# A helical minibinder against a SnoaL-like domain-containing protein

The chemical problem on this bacterial SnoaL-like domain-containing protein was how to cover aromatic and aliphatic side chains while accommodating the acids and glutamines among them. Burying a greasy surface is generally favorable, but a polar group stripped of water needs a new partner. All structures and binding outcomes here were computed from modelled interfaces, not measured.

Target sequence: MSRPEPLARWHAIAESRDPAGLAGLLAEDVTFRSPAVHTPQEGRDLTTAYLSAAIVVLGPTLTYVREWYDASSAVLEFRAELDGLSVHGIDMLTWGADGRLTDFTVMVRPFTGLQKLIELMAAELFGQ

Starting binder: QPAYDASPEEQAFATRLIEQANRWFRRNKREGRATPKITKIHKDMTRFLVDTFLGEAGEGLFQ

Computed backbone of the complex, before any changes:
Amino acid sequence: MSRPEPLARWHAIAESRDPAGLAGLLAEDVTFRSPAVHTPQEGRDLTTAYLSAAIVVLGPTLTYVREWYDASSAVLEFRAELDGLSVHGIDMLTWGADGRLTDFTVMVRPFTGLQKLIELMAAELFGQ
Amino acid sequence: QPAYDASPEEQAFATRLIEQANRWFRRNKREGRATPKITKIHKDMTRFLVDTFLGEAGEGLFQ
Repeated sequence: MSRPEPLARWHAIAESRDPAGLAGLLAEDVTFRSPAVHTPQEGRDLTTAYLSAAIVVLGPTLTYVREWYDASSAVLEFRAELDGLSVHGIDMLTWGADGRLTDFTVMVRPFTGLQKLIELMAAELFGQ
Repeated sequence: QPAYDASPEEQAFATRLIEQANRWFRRNKREGRATPKITKIHKDMTRFLVDTFLGEAGEGLFQ
């Protein structure tokens, strides 16, 4: 069984570390749920901002280790390392009939890795 | 009175990030770029940091 096209497109963006194709993969009404900020981020514009920052922060050390998918959704397990701290989590993706993502939910463990991710995300979103 | 038992280190971490977010927002506002996106990111990140690490004691950092 081959990967559904939206999942393959996500892998290509993550591997290239280039968020340029990201807006084209997202539905206008996509919802992003971060592992830290409790408020869901609604819409393509906000989701692009958070995922672009995440690609920059996690991309250098991120490895996808397992994945599960069906015709309209996927779960991708990843590992990363931020300033020597382990980050282990999942990306949960759902897409519509047009192949655009409608939900992107990220969960992360352990807490020390999550705390470092929060710090580096803030640095990317808010400054340099 | 703290809303929960965050360590001094966790409180300092949250305060530092809130101050960073506030400087970023003020810079954008000063330069005419306080768009709805920028404002929403600032509000949501700041609310998260206050609620998670500071509770009621951090409410004065909402500016």

The binder's first helix lay along target Q115, I118, E119 and A122. Its second reached target D45, L46, Y50 and a neighboring loop, and both helices touched target F126. Each round made one mutation in the best design so far.

## The two helices around target F126 and D45

Round 1 made Q20→Y in the first helix, where the glutamine rested against target F126. Predicted binding by the variant trailed far behind that of the starting design. The complex could not be modelled with confidence, leaving no reliable contacts to explain the loss.

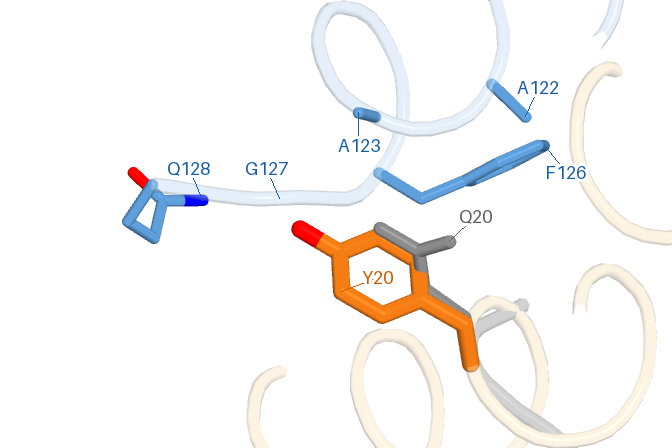
Q20→Y near target A122, A123 and F126, with the old side chain gray, the new one orange and target residues blue. Dashes in these pictures mark polar contacts in a single prediction; some don't hold up in repeat predictions, and the text doesn't count them.

Round 2 made K37→V in the second helix, replacing a lysine that lay against target D45 and formed a salt bridge with it. With this mutation, recognition of the target was predicted to improve, and it was carried forward. Valine still touched D45, without the charge pair. An exposed salt bridge often earns little, and a compact side chain probably cost less to hold in place.

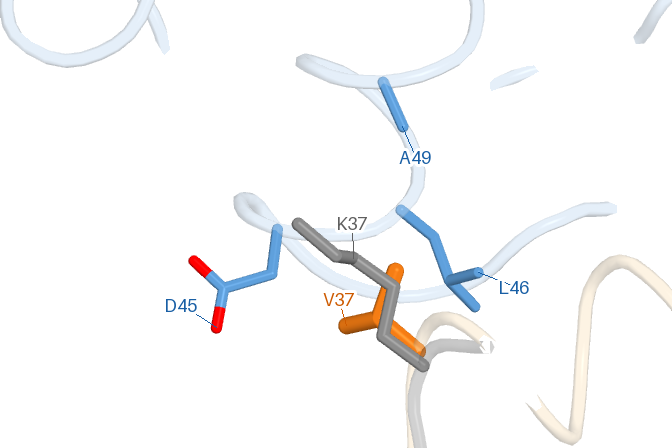
K37→V beside target D45, L46 and A49.

Round 3 tried W24→L. This first-helix tryptophan contacted target L125 and F126 and hydrogen-bonded to the L125 backbone. In the model, the variant seemed to bind less strongly than the best design so far. Leucine kept only F126, and binder Q20 and R27 lost their contacts with that residue. Binder I38 and H42 now reached F126, and binder V37 reached target L46, but these gains apparently could not replace the indole.

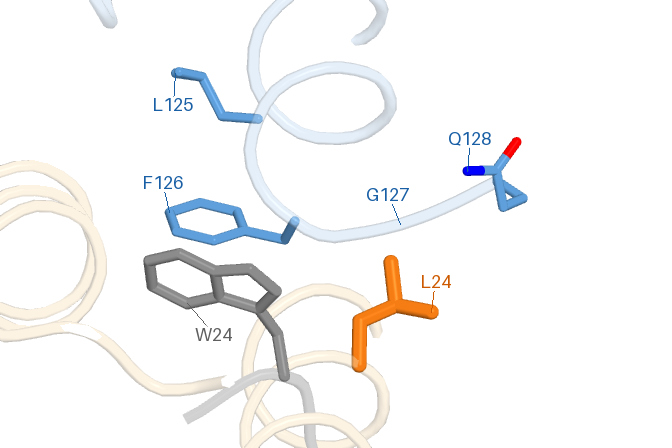
W24→L beside target L125, F126 and G127.

Round 4 exchanged the same tryptophan, with its hold on target L125 and F126, through W24→I. Computed binding fell far short of the best design so far, and no reliable placement emerged. Both aliphatic replacements lacked a broad ring and a hydrogen-bond donor, and isoleucine's beta branch may have fitted this part of the helix especially poorly.

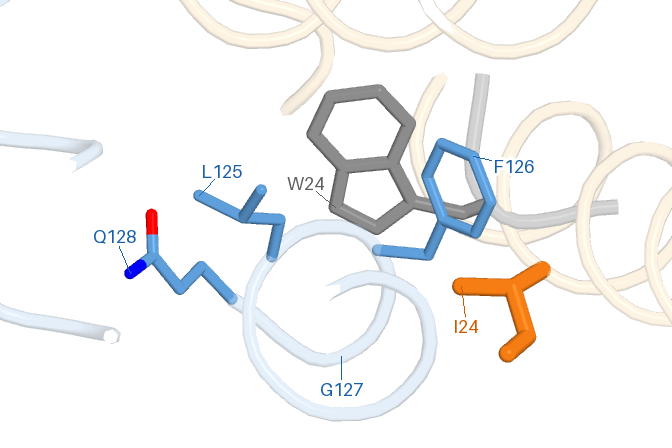
W24→I with target L125, F126 and G127.

## The patches at target E119 and L46

Round 5 made F13→N, where the binder's first helix laid a phenyl ring across target Q115, I118 and E119. Recognition was expected to deteriorate with this change. Asparagine only grazed E119. Contacts appeared elsewhere, including a hydrogen bond from binder E10 to target Q115, but probably did not make up for the uncovered surface.

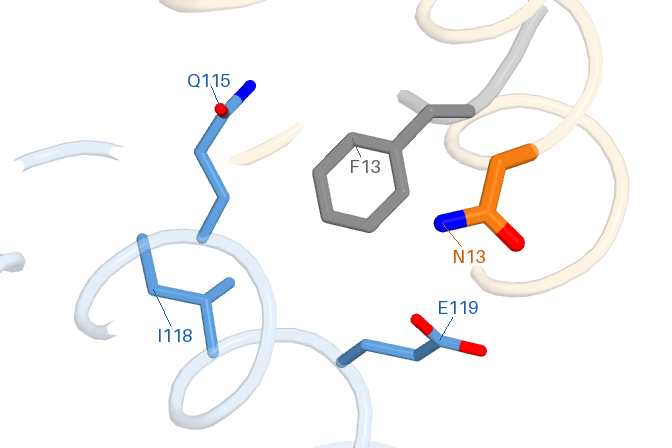
F13→N facing target Q115, I118 and E119.

Round 6 tried K40→I, at a second-helix lysine that leaned on target L46. The prediction suggested far weaker binding than for the best design so far. The binder's position was too uncertain to show why, but a leucine neighbor evidently did not guarantee that a hydrophobic replacement would suit.

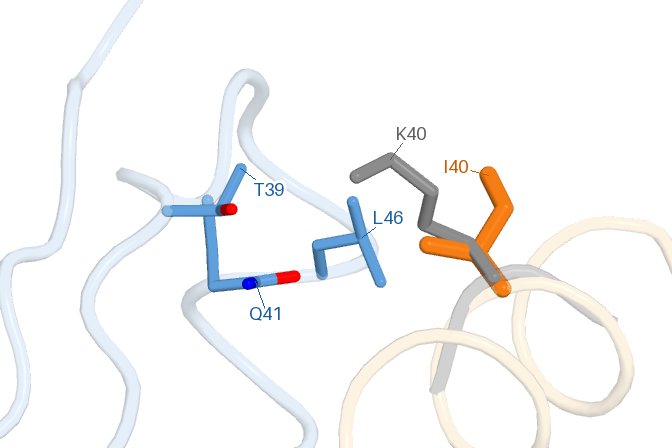
K40→I near target T39, Q41 and L46.

Round 7 returned to the binder phenylalanine over target Q115, I118 and E119 with F13→W. Predicted binding surpassed that of the best design so far, and the mutation joined K37→V. Tryptophan kept all three neighbors and added a hydrogen bond to E119. Binder Y4 also met target F111, while binder R16 lost its salt bridge to target E119. The indole likely suited this mixed patch by covering its carbon atoms while offering an NH to the carboxylate.

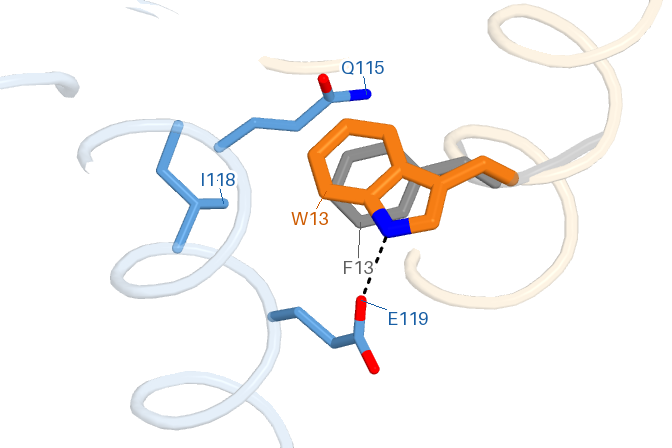
F13→W facing target Q115, I118 and E119.

Round 8 made I41→V, shortening a second-helix side chain set among target L46, Y50 and F126. With valine there, modelled recognition deteriorated. The L46 contact disappeared, as did the hydrogen bond from binder R27 to the target F126 backbone. Isoleucine's extra carbon was probably needed to span this hydrophobic cluster.

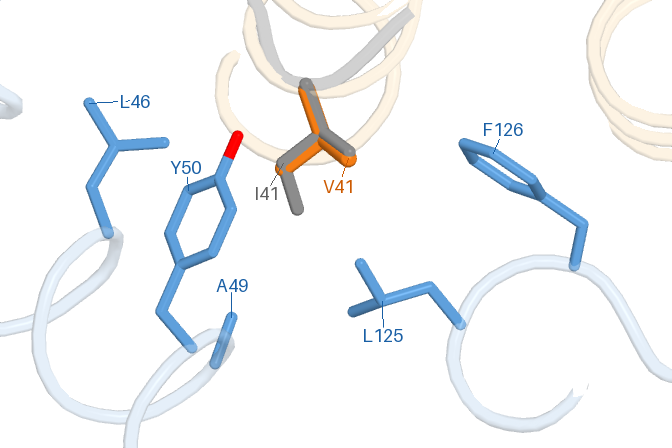
I41→V among target L46, Y50 and F126.

Round 9 tried V37→Y at the binder valine touching target D45. The variant appeared, by computation, to bind far less strongly than the best design so far. Tyrosine reached target L46 and A49 as well as D45, so the contacts alone did not explain the result. The ring may have been too bulky for a place that suited valine.

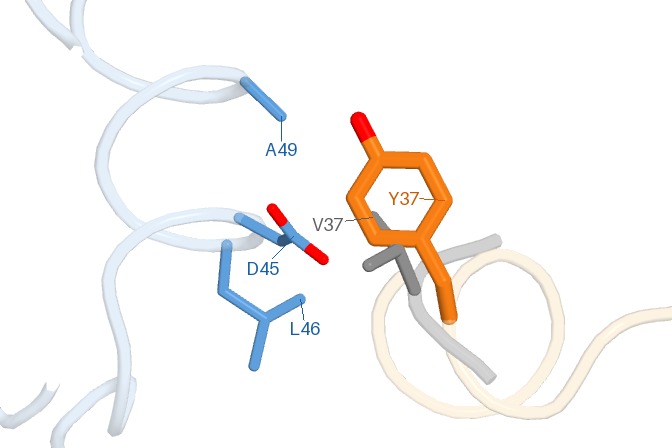
Binder V37→Y beside target D45, L46 and A49.

Round 10 made W13→H, replacing the indole that covered target Q115, I118 and E119 and hydrogen-bonded to the glutamate. Predicted binding lagged far behind the best design so far. Histidine touched only E119, and binder D44 left target T39, although binder E10 gained a hydrogen bond to target Q115. The small, polar ring presumably covered too little of the patch.

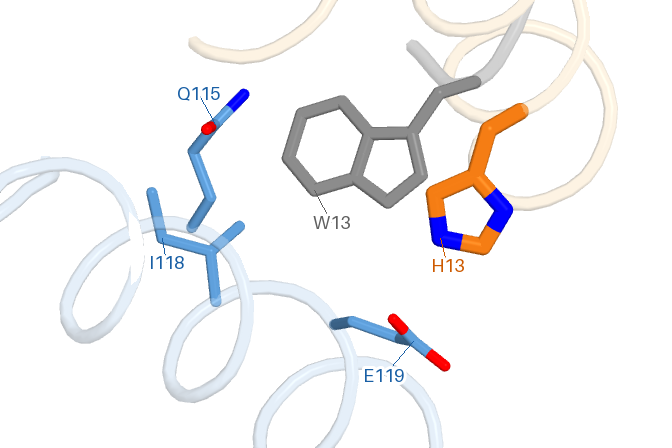
W13→H with target Q115, I118 and E119.

## The target's C-terminal helix and the L46 edge

Round 11 tried Q20→W at the binder glutamine against target F126. Recognition was predicted to worsen. Tryptophan spread over target A122, A123 and F126, and binder I38 and H42 also met F126. However, binder W24 shifted its hydrogen bond from the target L125 backbone to that of F126, and binder R27 lost its own bond there. Neither aromatic tried at position 20 helped, perhaps because a ring disturbed these neighbors.

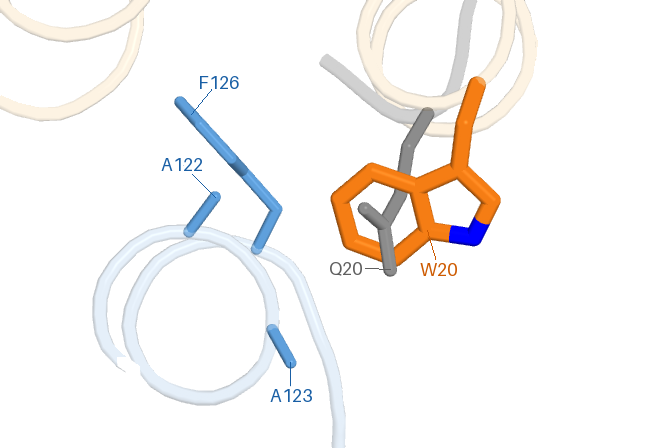
Q20→W beside target A122, A123 and F126.

Round 12 reversed a binder charge with K40→E, where lysine rested on target L46. The modelled variant seemed to bind more weakly than the best design so far. Glutamate kept the L46 contact, so packing offered no explanation. Since isoleucine had also fared poorly, the positive charge may have mattered, possibly because target D45 lay nearby.

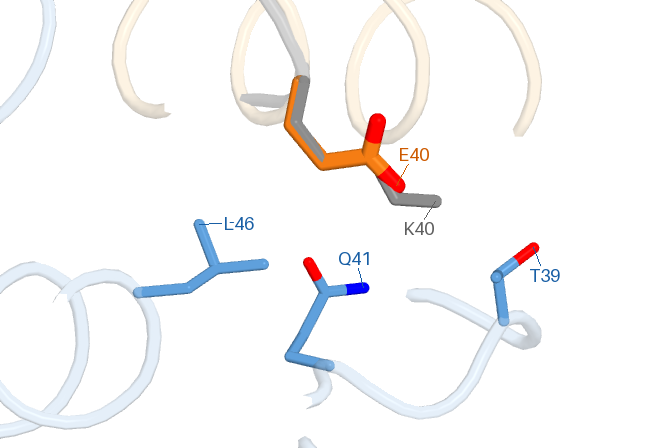
K40→E near target T39, Q41 and L46.

Round 13 made A21→M in the first helix, where alanine touched only target F126. Computed binding far exceeded that of the best design so far, and the mutation was kept. Methionine reached both target A122 and F126. Binder W24 gained contacts with target A122, A123 and G127 while giving up its hydrogen bond to L125, and binder Y4 and D44 lost touch with target F111 and T39, respectively. The flexible, nonpolar chain probably filled space that alanine had left open and let the tryptophan settle differently.

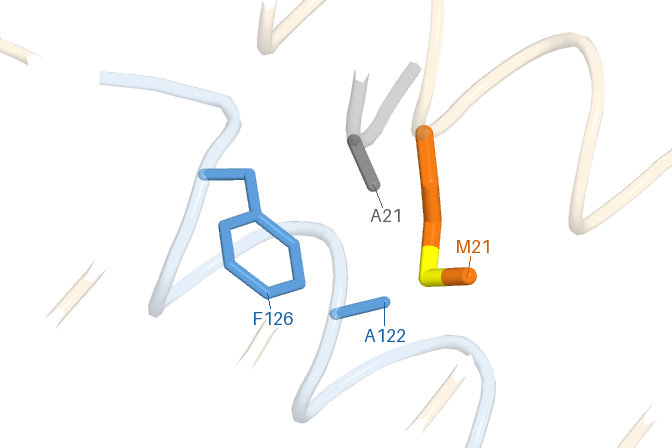
A21→M against target A122 and F126.

Round 14 tried W13→Y, again at the indole spanning target Q115, I118 and E119. With tyrosine in place, recognition was expected to decline. The phenol lay against Q115 and hydrogen-bonded to its backbone but left I118 and E119, although binder L17 picked up the latter. A hydrogen bond apparently could not substitute for coverage of the whole patch.

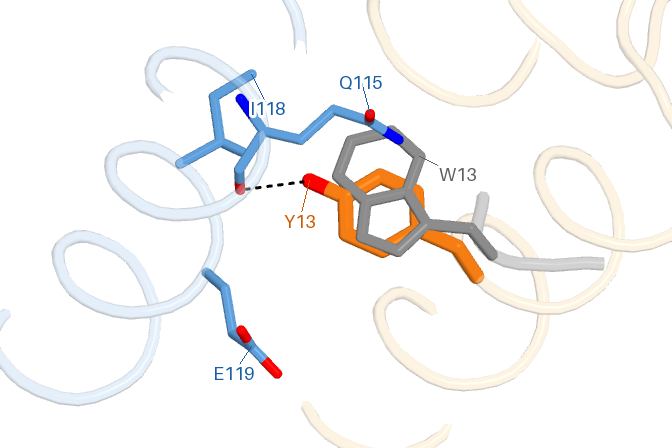
W13→Y facing target Q115, I118 and E119.

Round 15 made E10→N, at a first-helix glutamate that only brushed target F111. In the prediction, the variant seemed to bind about as strongly as the best design so far, and it was not adopted. Asparagine formed a hydrogen bond to target Q115, which likely did little more than replace bonds to water.

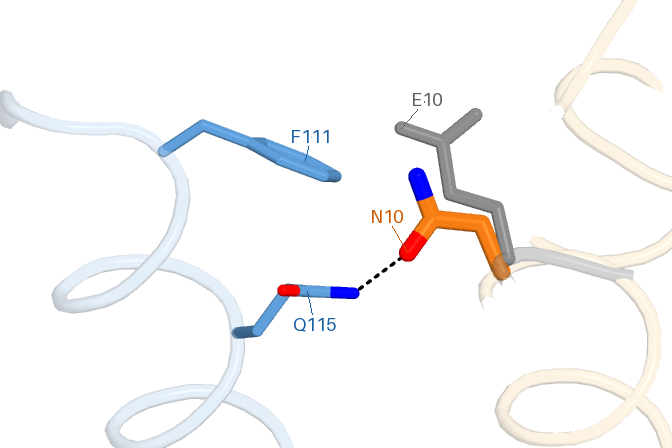
E10→N near target F111 and Q115.

Round 16 tried M21→F, where the binder methionine contacted target A122 and F126. Predicted binding trailed that of the best design so far. Phenylalanine touched the same residues, and binder L17 gained target E119, so no missing contact accounted for the drop. A rigid ring may have fitted the space less well than a chain that could bend.

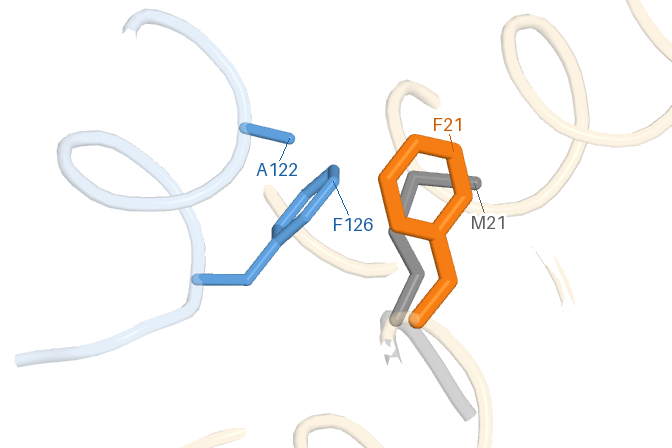
M21→F against target A122 and F126.

Round 17 made R27→K, at a first-helix arginine hydrogen-bonded to the backbone of target F126, G127 and Q128. Recognition was predicted to continue essentially unaltered, and arginine stayed. Lysine made only glancing contact with Q128, suggesting that these bonds to the target's possibly mobile tail contributed little.

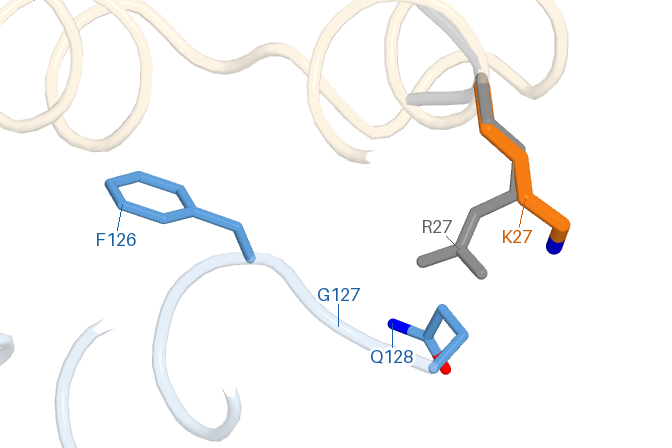
R27→K beside target F126, G127 and Q128.

## The whole interface

The best design overall carried K37→V, F13→W and A21→M. It had a confidently modelled interface and was predicted to bind far better than the start.

Final binder: QPAYDASPEEQAWATRLIEQMNRWFRRNKREGRATPVITKIHKDMTRFLVDTFLGEAGEGLFQ

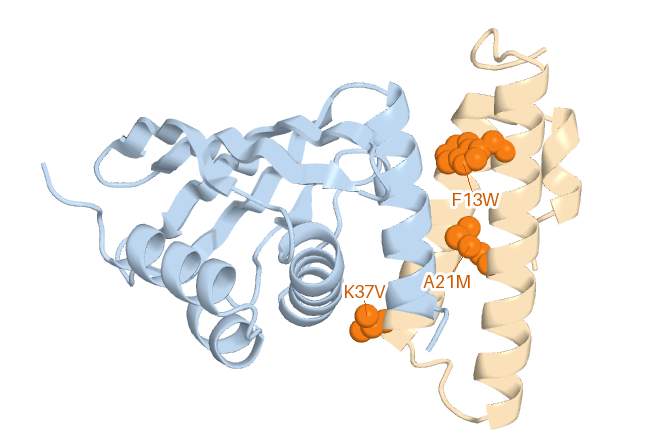
The final complex, with the target pale blue, the binder pale orange and side chains that differ from the start as orange spheres.

The predictions favored nonpolar side chains fitted closely around target F126: a flexible methionine at binder position 21, a broad tryptophan at 24, and an isoleucine at 41 that also reached target L46 and Y50. Over target Q115, I118 and E119, they favored tryptophan at binder position 13, combining coverage with a hydrogen bond. Near target D45 and L46, they preferred a compact valine at binder position 37 and lysine at 40. Binder M45, F48 and F53 supplied further hydrophobic contacts but were never varied.

In the binder, the predictions argued against smaller residues at 13, 24 and 41, against the aromatic rings tried at 20, 21 and 37, and against isoleucine or glutamate at 40. Gaining or losing peripheral hydrogen bonds at 10 and 27 made little difference, so the fit of a side chain appeared to matter more than how many contacts it made.